A loop tryptophan, lying against two of the binder's helices, was the landmark of this site on a nuclear transport factor 2 family protein from Burkholderiales. The binder was a 69-residue helical miniprotein. Every structure and binding outcome here was predicted, and nothing was measured.

Target: MNESPTSTAMEPSAFLEPLAVYLEAFAEHDAARRGELLTRCLTADAEIWGPKRVFAGYAAISEKIAGFHKNWPECRLVLASGVNTFGNVARFAKAIVNEEGSVVASGQSVLELAPDGRISRVIPFWEALPPIPLLWPQHLAVPSSRETPNAA

Starting binder: MSLVELAKERTYKRTKKIVEEIFGSEAMLDHLIRMAVKKLEAEGADSEAEVDAIVEENAEALYSFIENN

Modelled complex:
């Protein structure tokens, strides 16, 4: 019934606010505090996708994050762009950075919001995109306009 | 060859191909090499077998990342 408060539900901030809480939860090593943060930013049935499985619900997602911390204790997941949005969907760039601040991996994710403003789905991708297949028809691909190296 | 140099070489050989295929850069490889050197120093590793165990542990961490993220 009620509209979202002023600018947050109708603007990029409607995505950025729960995303920030999610990134804080991702950075949180304490399981109890991580769980509290996850309930603030995710719906109870939220899905975080991976290439081999979907992590659904608070416990599975918290355990996924704990596994990341076990294997990559010096690393953090951070935002690398603003959000590109339409409807309840956002796309954004992200990175894994280490303790020294160096980018270890980069990628993009797609994020969906539920009507209550919490995240219901995150679909991550990592760079780089593979090249167009060699047998792909040239007329269905971006033109290759360069014939010599630029300032080699 | 020092054990540090061996750890770097074996990390490179073990992980370079998949790192380039998935991430398209050597940034993750550089981080994996750093992890291996840190573990070797922290554990006081003094054998080739210990180096190989460290390299494999880090490779398992990489594959877990790729599969779950």
């Amino acid at each position: 019934m009620n509209e979202s408060p002023t600018s947050t539900a109708m603007e990029p901030s409607a995505f950025l606010e729960p995303l920030a809480v999610y990134l804080e939860a991702f950075a949180e090593h304490d399981a109890a505090r991580r769980g509290e943060l996850l309930t603030r930013c995710l719906t109870a049935d939220a899905e975080i996708w991976g290439p081999k499985r979907v992590f659904a619900g608070y416990a599975a997602i918290s355990e996924k994050i704990a596994g990341f911390h076990k294997n990559w204790p010096e690393c953090r997941l951070v935002l690398a762009s603003g959000v590109n949005t339409f409807g309840n969907v956002a796309r954004f760039a992200k990175a894994i950075v280490n303790e020294e601040g160096s980018v270890v991996a980069s990628g993009q994710s797609v994020l969906e919001l539920a009507p209550d403003g919490r995240i219901s789905r995150v679909i991550p991708f990592w760079e780089a995109l593979p090249p167009i297949p060699l047998l792909w028809p040239q007329h269905l691909a971006v033109p290759s306009s360069r014939e010599t190296p630029n300032a080699a | 060859m020092s054990l540090v140099e061996l750890a770097k070489e074996r990390t490179y050989k073990r992980t370079k191909k998949i790192v380039e295929e998935i991430f398209g850069s050597e940034a993750m490889l550089d981080h994996l090499i750093r992890m291996a050197v840190k573990k070797l120093e922290a554990e006081g590793a003094d054998s080739e077998a210990e180096v190989d165990a460290i390299v494999e542990e880090n490779a398992e961490a990489l594959y877990s990342f790729i599969e779950n993220n």

Each mutant was built on the reference, the best design up to that point, and compared with it. Edits always refer to binder residues.

## Mutant 1: F23W and M28L

F23 rested on target A105 and W126, and M28 on target W72 and V104. Computed binding fell sharply. No reliable pose emerged, and the fault could not be assigned to either the larger ring or the branched leucine.

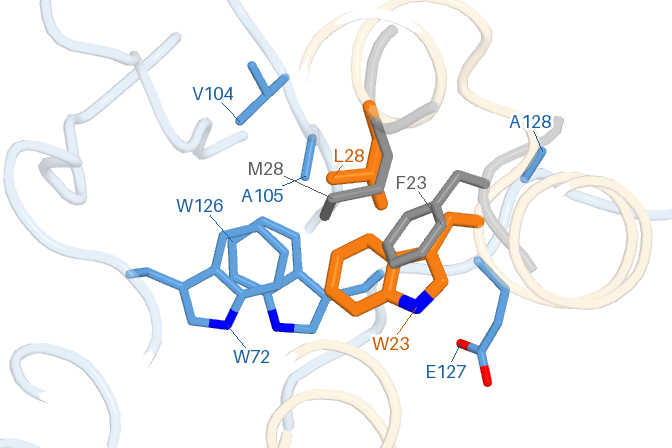
F23W and M28L near target W72, V104, A105 and W126, with old side chains gray, new ones orange and target residues blue. These views use one predicted model apiece and draw its polar contacts as dashes; a bond that most other predictions lack is treated as absent in the text.

## Mutant 2: A27N

A27 lay against target V104. Computed binding stayed about level. The asparagine hydrogen-bonded to the target's V103 backbone, but lost backbone bonds at binder I22 and M28 may have offset the gain.

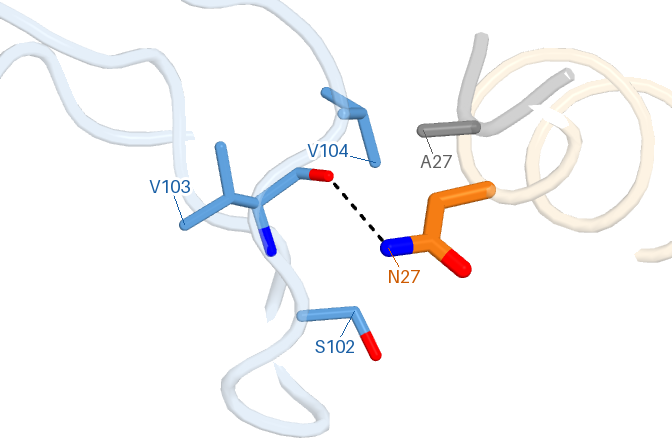
A27N beside target V103 and V104.

## Mutant 3: L62I

L62, in the third helix, only grazed target W72. The calculation strongly disfavored isoleucine and gave no dependable complex. Branching close to the backbone may have disturbed the binder's own helix packing.

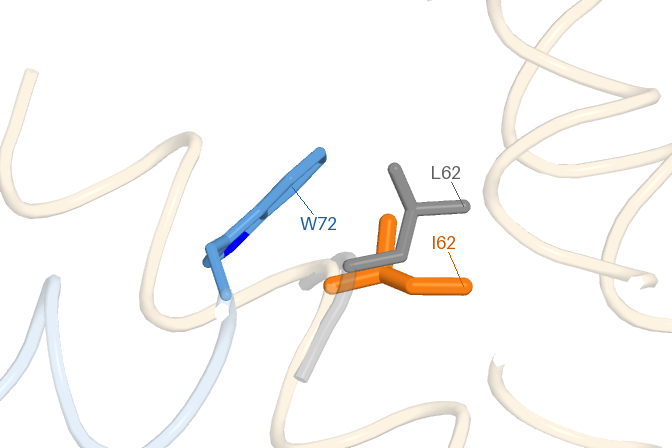
L62I with target W72.

## Mutant 4: N68D and N69F

Binder N68 hydrogen-bonded to target R53 and touched F55, while N69 bonded to target K64 and, through its backbone, W126. Computed binding went up, and this mutant became the reference. D68 formed a salt bridge with R53, and F69 nestled against target F26, K64 and F68. Either the charge pairing or the burial of an aromatic ring could have supplied the gain.

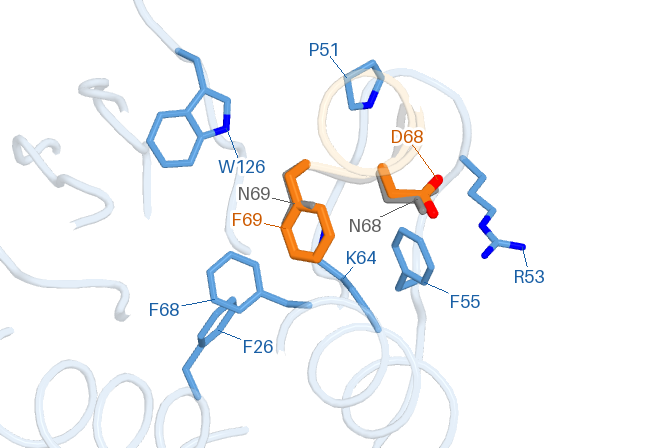
N68D and N69F among target F26, R53, F55, K64 and F68.

## Mutant 5: A27G and H31Q

A27 touched target V104, while H31 sat among target W72, C75, N98 and V104 and hydrogen-bonded to N98. The pair was heavily disfavored by the calculation. The binder had no trustworthy placement, and this mutant alone could not separate the edits.

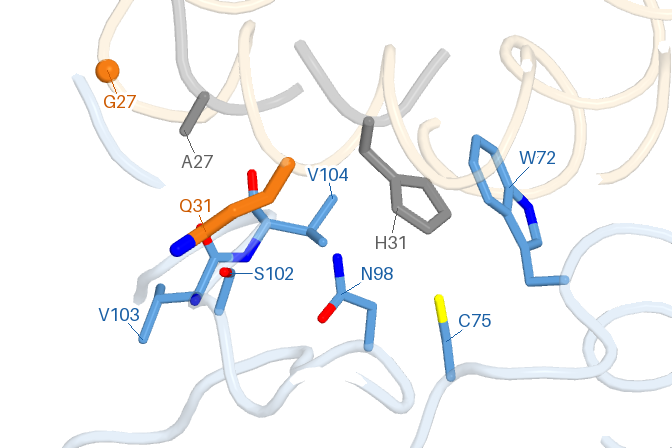
A27G and H31Q laid onto the earlier pose, near target W72, N98 and V104.

## Mutant 6: H31V and F65N

H31 bonded to target N98, and F65 lay among target F68, W72, I96 and W126. Computed binding dropped steeply, with no credible pose. Valine could not make the side-chain hydrogen bond, and asparagine was a poor chemical match for a hydrophobic pocket, so either might have been responsible.

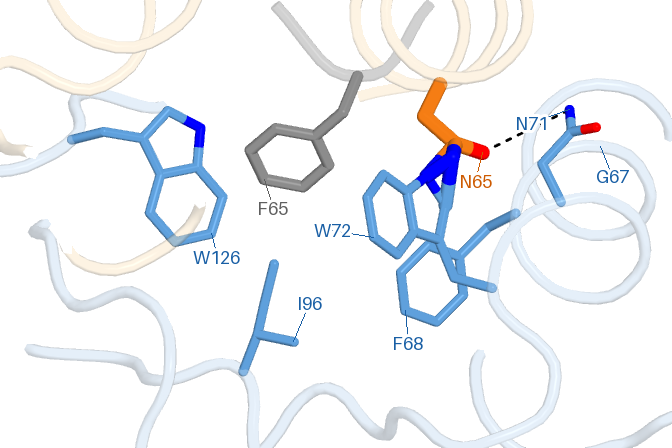
F65N with target F68, W72, I96 and W126.

## Mutant 7: I22Q and E67D

I22 brushed target E127 and A128, and E67 lay against target K52, sharing a backbone hydrogen bond. The calculation favored the pair, which was carried into the new reference. Both positions kept the same contacts, leaving the improvement unexplained.

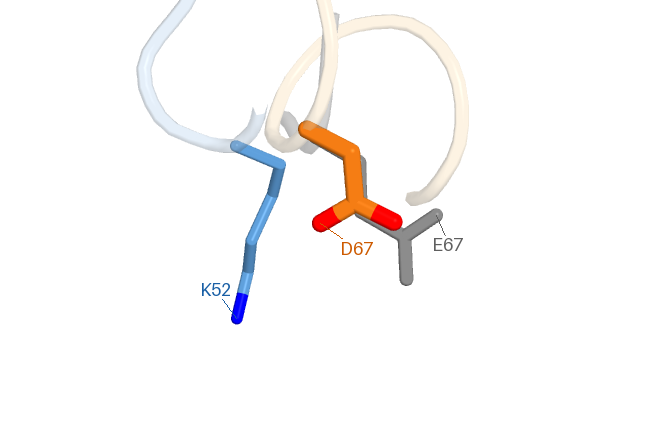
E67D beside target K52.

## Mutant 8: R34Q and D67N

R34 formed a salt bridge with target E100, and D67 met target K52. Computed binding hardly moved, so the reference stood. Q34 lost the bridge, but binder K38 picked up E100, perhaps compensating. N67 kept the backbone bond to K52, which required no charge.

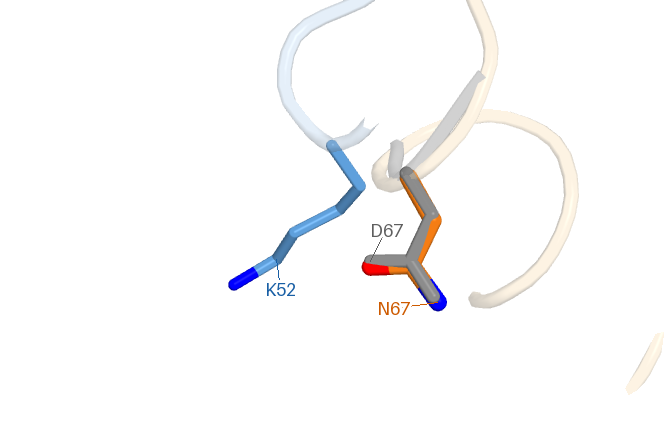
D67N beside target K52.

## Mutant 9: Q22R and L32H

Q22 skimmed target E127 and A128, while L32 packed against target W72. Computed binding went down a long way. R22 reached target P51 and H32 hydrogen-bonded to W72, but binder H31 lost target N98 and binder F23 lost its backbone bond to A128. The new contacts apparently came at the expense of the existing fit.

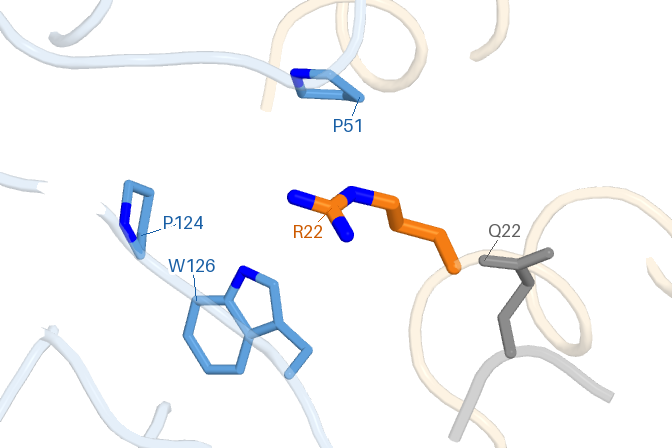
Q22R with target P51, P124 and W126.

## Mutant 10: L62Y

L62 had only marginal contact with target W72. Tyrosine was strongly disfavored by the calculation, which found no convincing pose. Like the isoleucine result, this suggested that leucine's particular shape mattered, possibly within the binder.

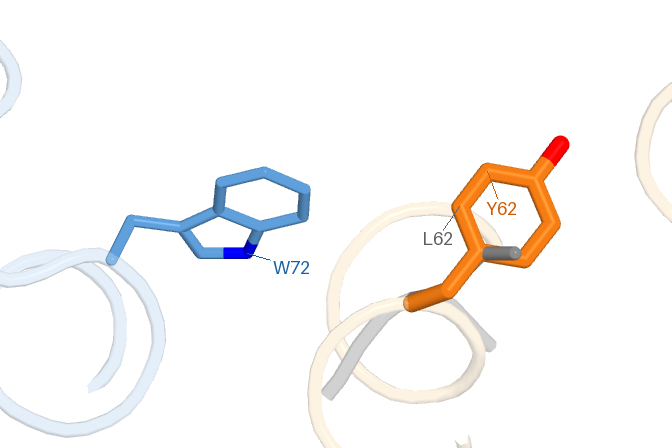
L62Y with target W72.

## Mutant 11: F23K and H31L

F23 covered target A105 and W126, and H31 bonded to target N98. There was a large fall in computed binding. K23 touched target E127 instead, while L31 kept W72 and V104 but lost C75 and N98. Placing a charge at a hydrophobic patch and removing a polar partner were both plausible costs.

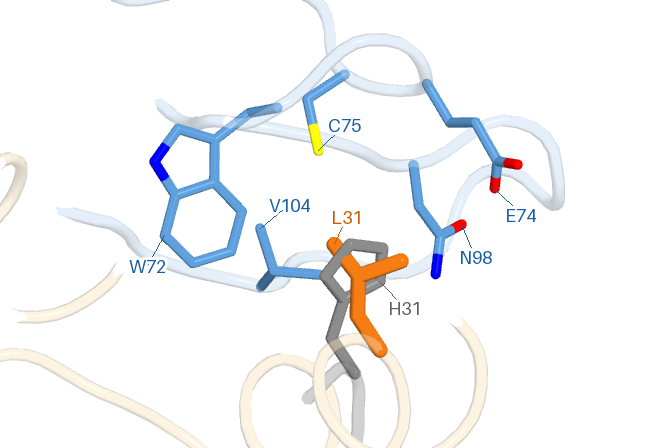
H31L among target W72, C75, N98 and V104.

## Mutant 12: F23G

Besides packing on target A105 and W126, F23 made a backbone bond to A128. Computed binding went down. Glycine scarcely reached target E127, and binder M35 and F65 lost their contacts with target W72 and F68, respectively. New polar contacts elsewhere did not make up the loss, suggesting that the ring helped seat the wider interface.

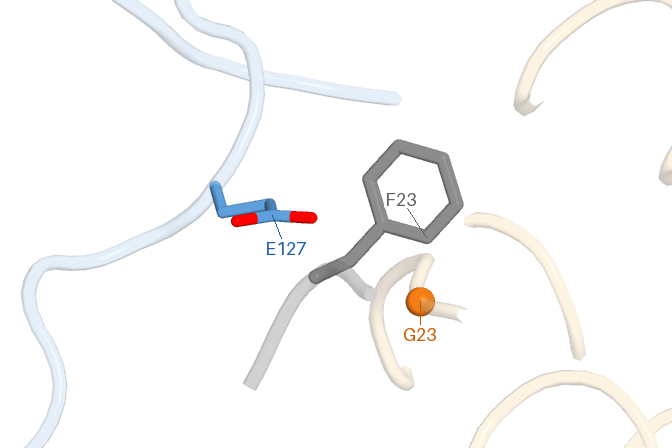
F23G near target E127, with the old binder laid onto the new pose.

## Mutant 13: G24R and L62M

G24, in a binder loop, lay at the fringe of target A128, and L62 at the fringe of W72. The calculation came out heavily against this mutant and could not place it reliably. The loop may have needed glycine's flexibility, although the loss of L62 was also suspect.

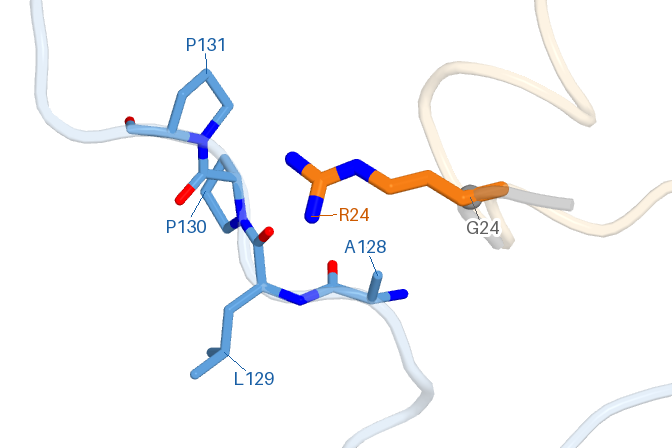
G24R laid onto the earlier pose, near target A128, L129, P130 and P131.

## Mutant 14: L62M and F69L

L62 grazed target W72, while F69 packed against target F26, K64 and F68. Computed binding plunged, and no dependable pose remained. Leucine may have filled the aromatic site less well, but L62M was shared with the previous mutant and could have explained both results.

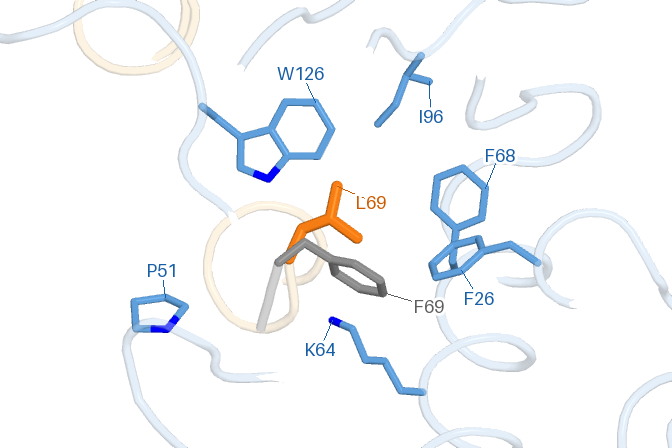
F69L among target F26, K64, F68 and W126.

## Mutant 15: H31Q

H31 contacted target W72, C75 and V104 and hydrogen-bonded to N98. Glutamine raised computed binding, giving a new reference. It kept that bond and the packing on the other residues, while binder R34 gained contact with target E74. A flexible amide may have fitted this partly polar spot better than a ring. The result pointed to A27G as the likelier problem in mutant 5, although the background had since changed.

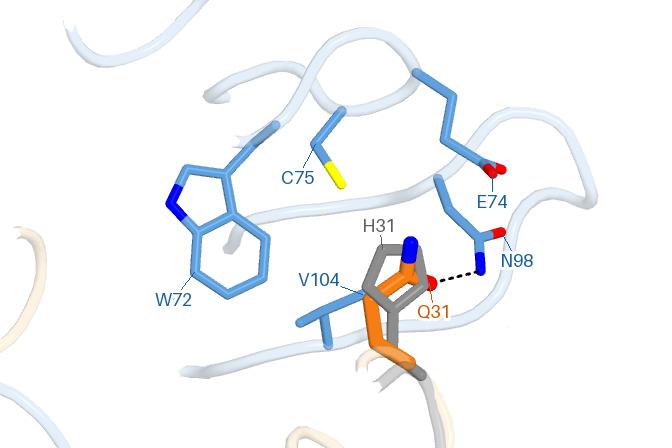
H31Q among target W72, E74, C75, N98 and V104.

## Mutant 16: A27S and D68E

A27 rested on target V104, while D68 touched target F55 and bonded through its backbone to K64. The calculation disfavored the pair. Both new residues kept those contacts, but binder F23 lost target W126 and A128, and binder R34 lost E74. A shift in seating seemed possible, with neither edit singled out.

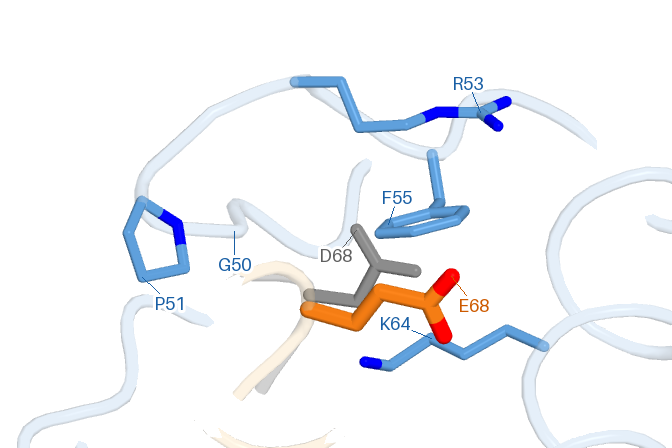
D68E with target R53, F55 and K64.

## What the predictions favored

The best design was mutant 15, carrying I22Q, H31Q, E67D, N68D and N69F. Its interface was confidently modelled, and its computed binding was far above that of the start.

Final binder: MSLVELAKERTYKRTKKIVEEQFGSEAMLDQLIRMAVKKLEAEGADSEAEVDAIVEENAEALYSFIDDF

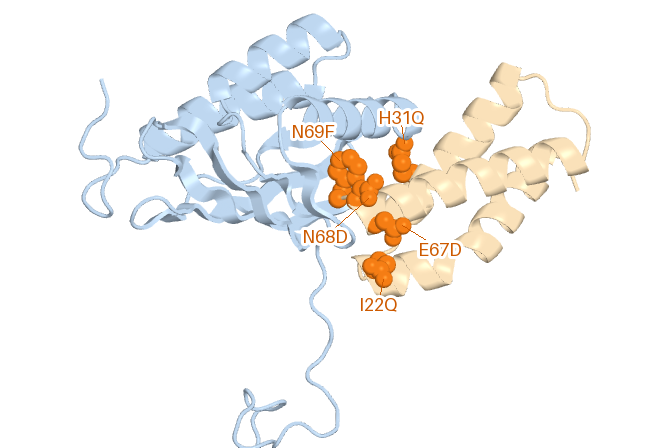
The final complex, with the target pale blue, the binder pale orange and side chains that differ from the start as orange spheres.

The predictions favored a hydrophobic center, with binder M28, L32, M35, A61 and F65 around target W72. Phenylalanine suited binder position 23, over target A105 and W126, and was retained at 65 and 69, both against target F68. Of these rings, only F23 was tested alone.

Position 31 did best with glutamine, which could both pack and hydrogen-bond to target N98. At the rim, binder R34 and K38 paired with target E74, E99 and E100, although the charge at 34 appeared dispensable. Aspartates at 67 and 68 came with improved designs, but their final contacts with target K52, F55 and K64 were packing and backbone bonds.

The calculation argued against stripping the ring from position 23 and, less conclusively, against glycine at 27 or polar residues at 32 and 65. Binder L62 was best left alone: it hardly met the target, yet every mutant that replaced it lost a reliable predicted pose.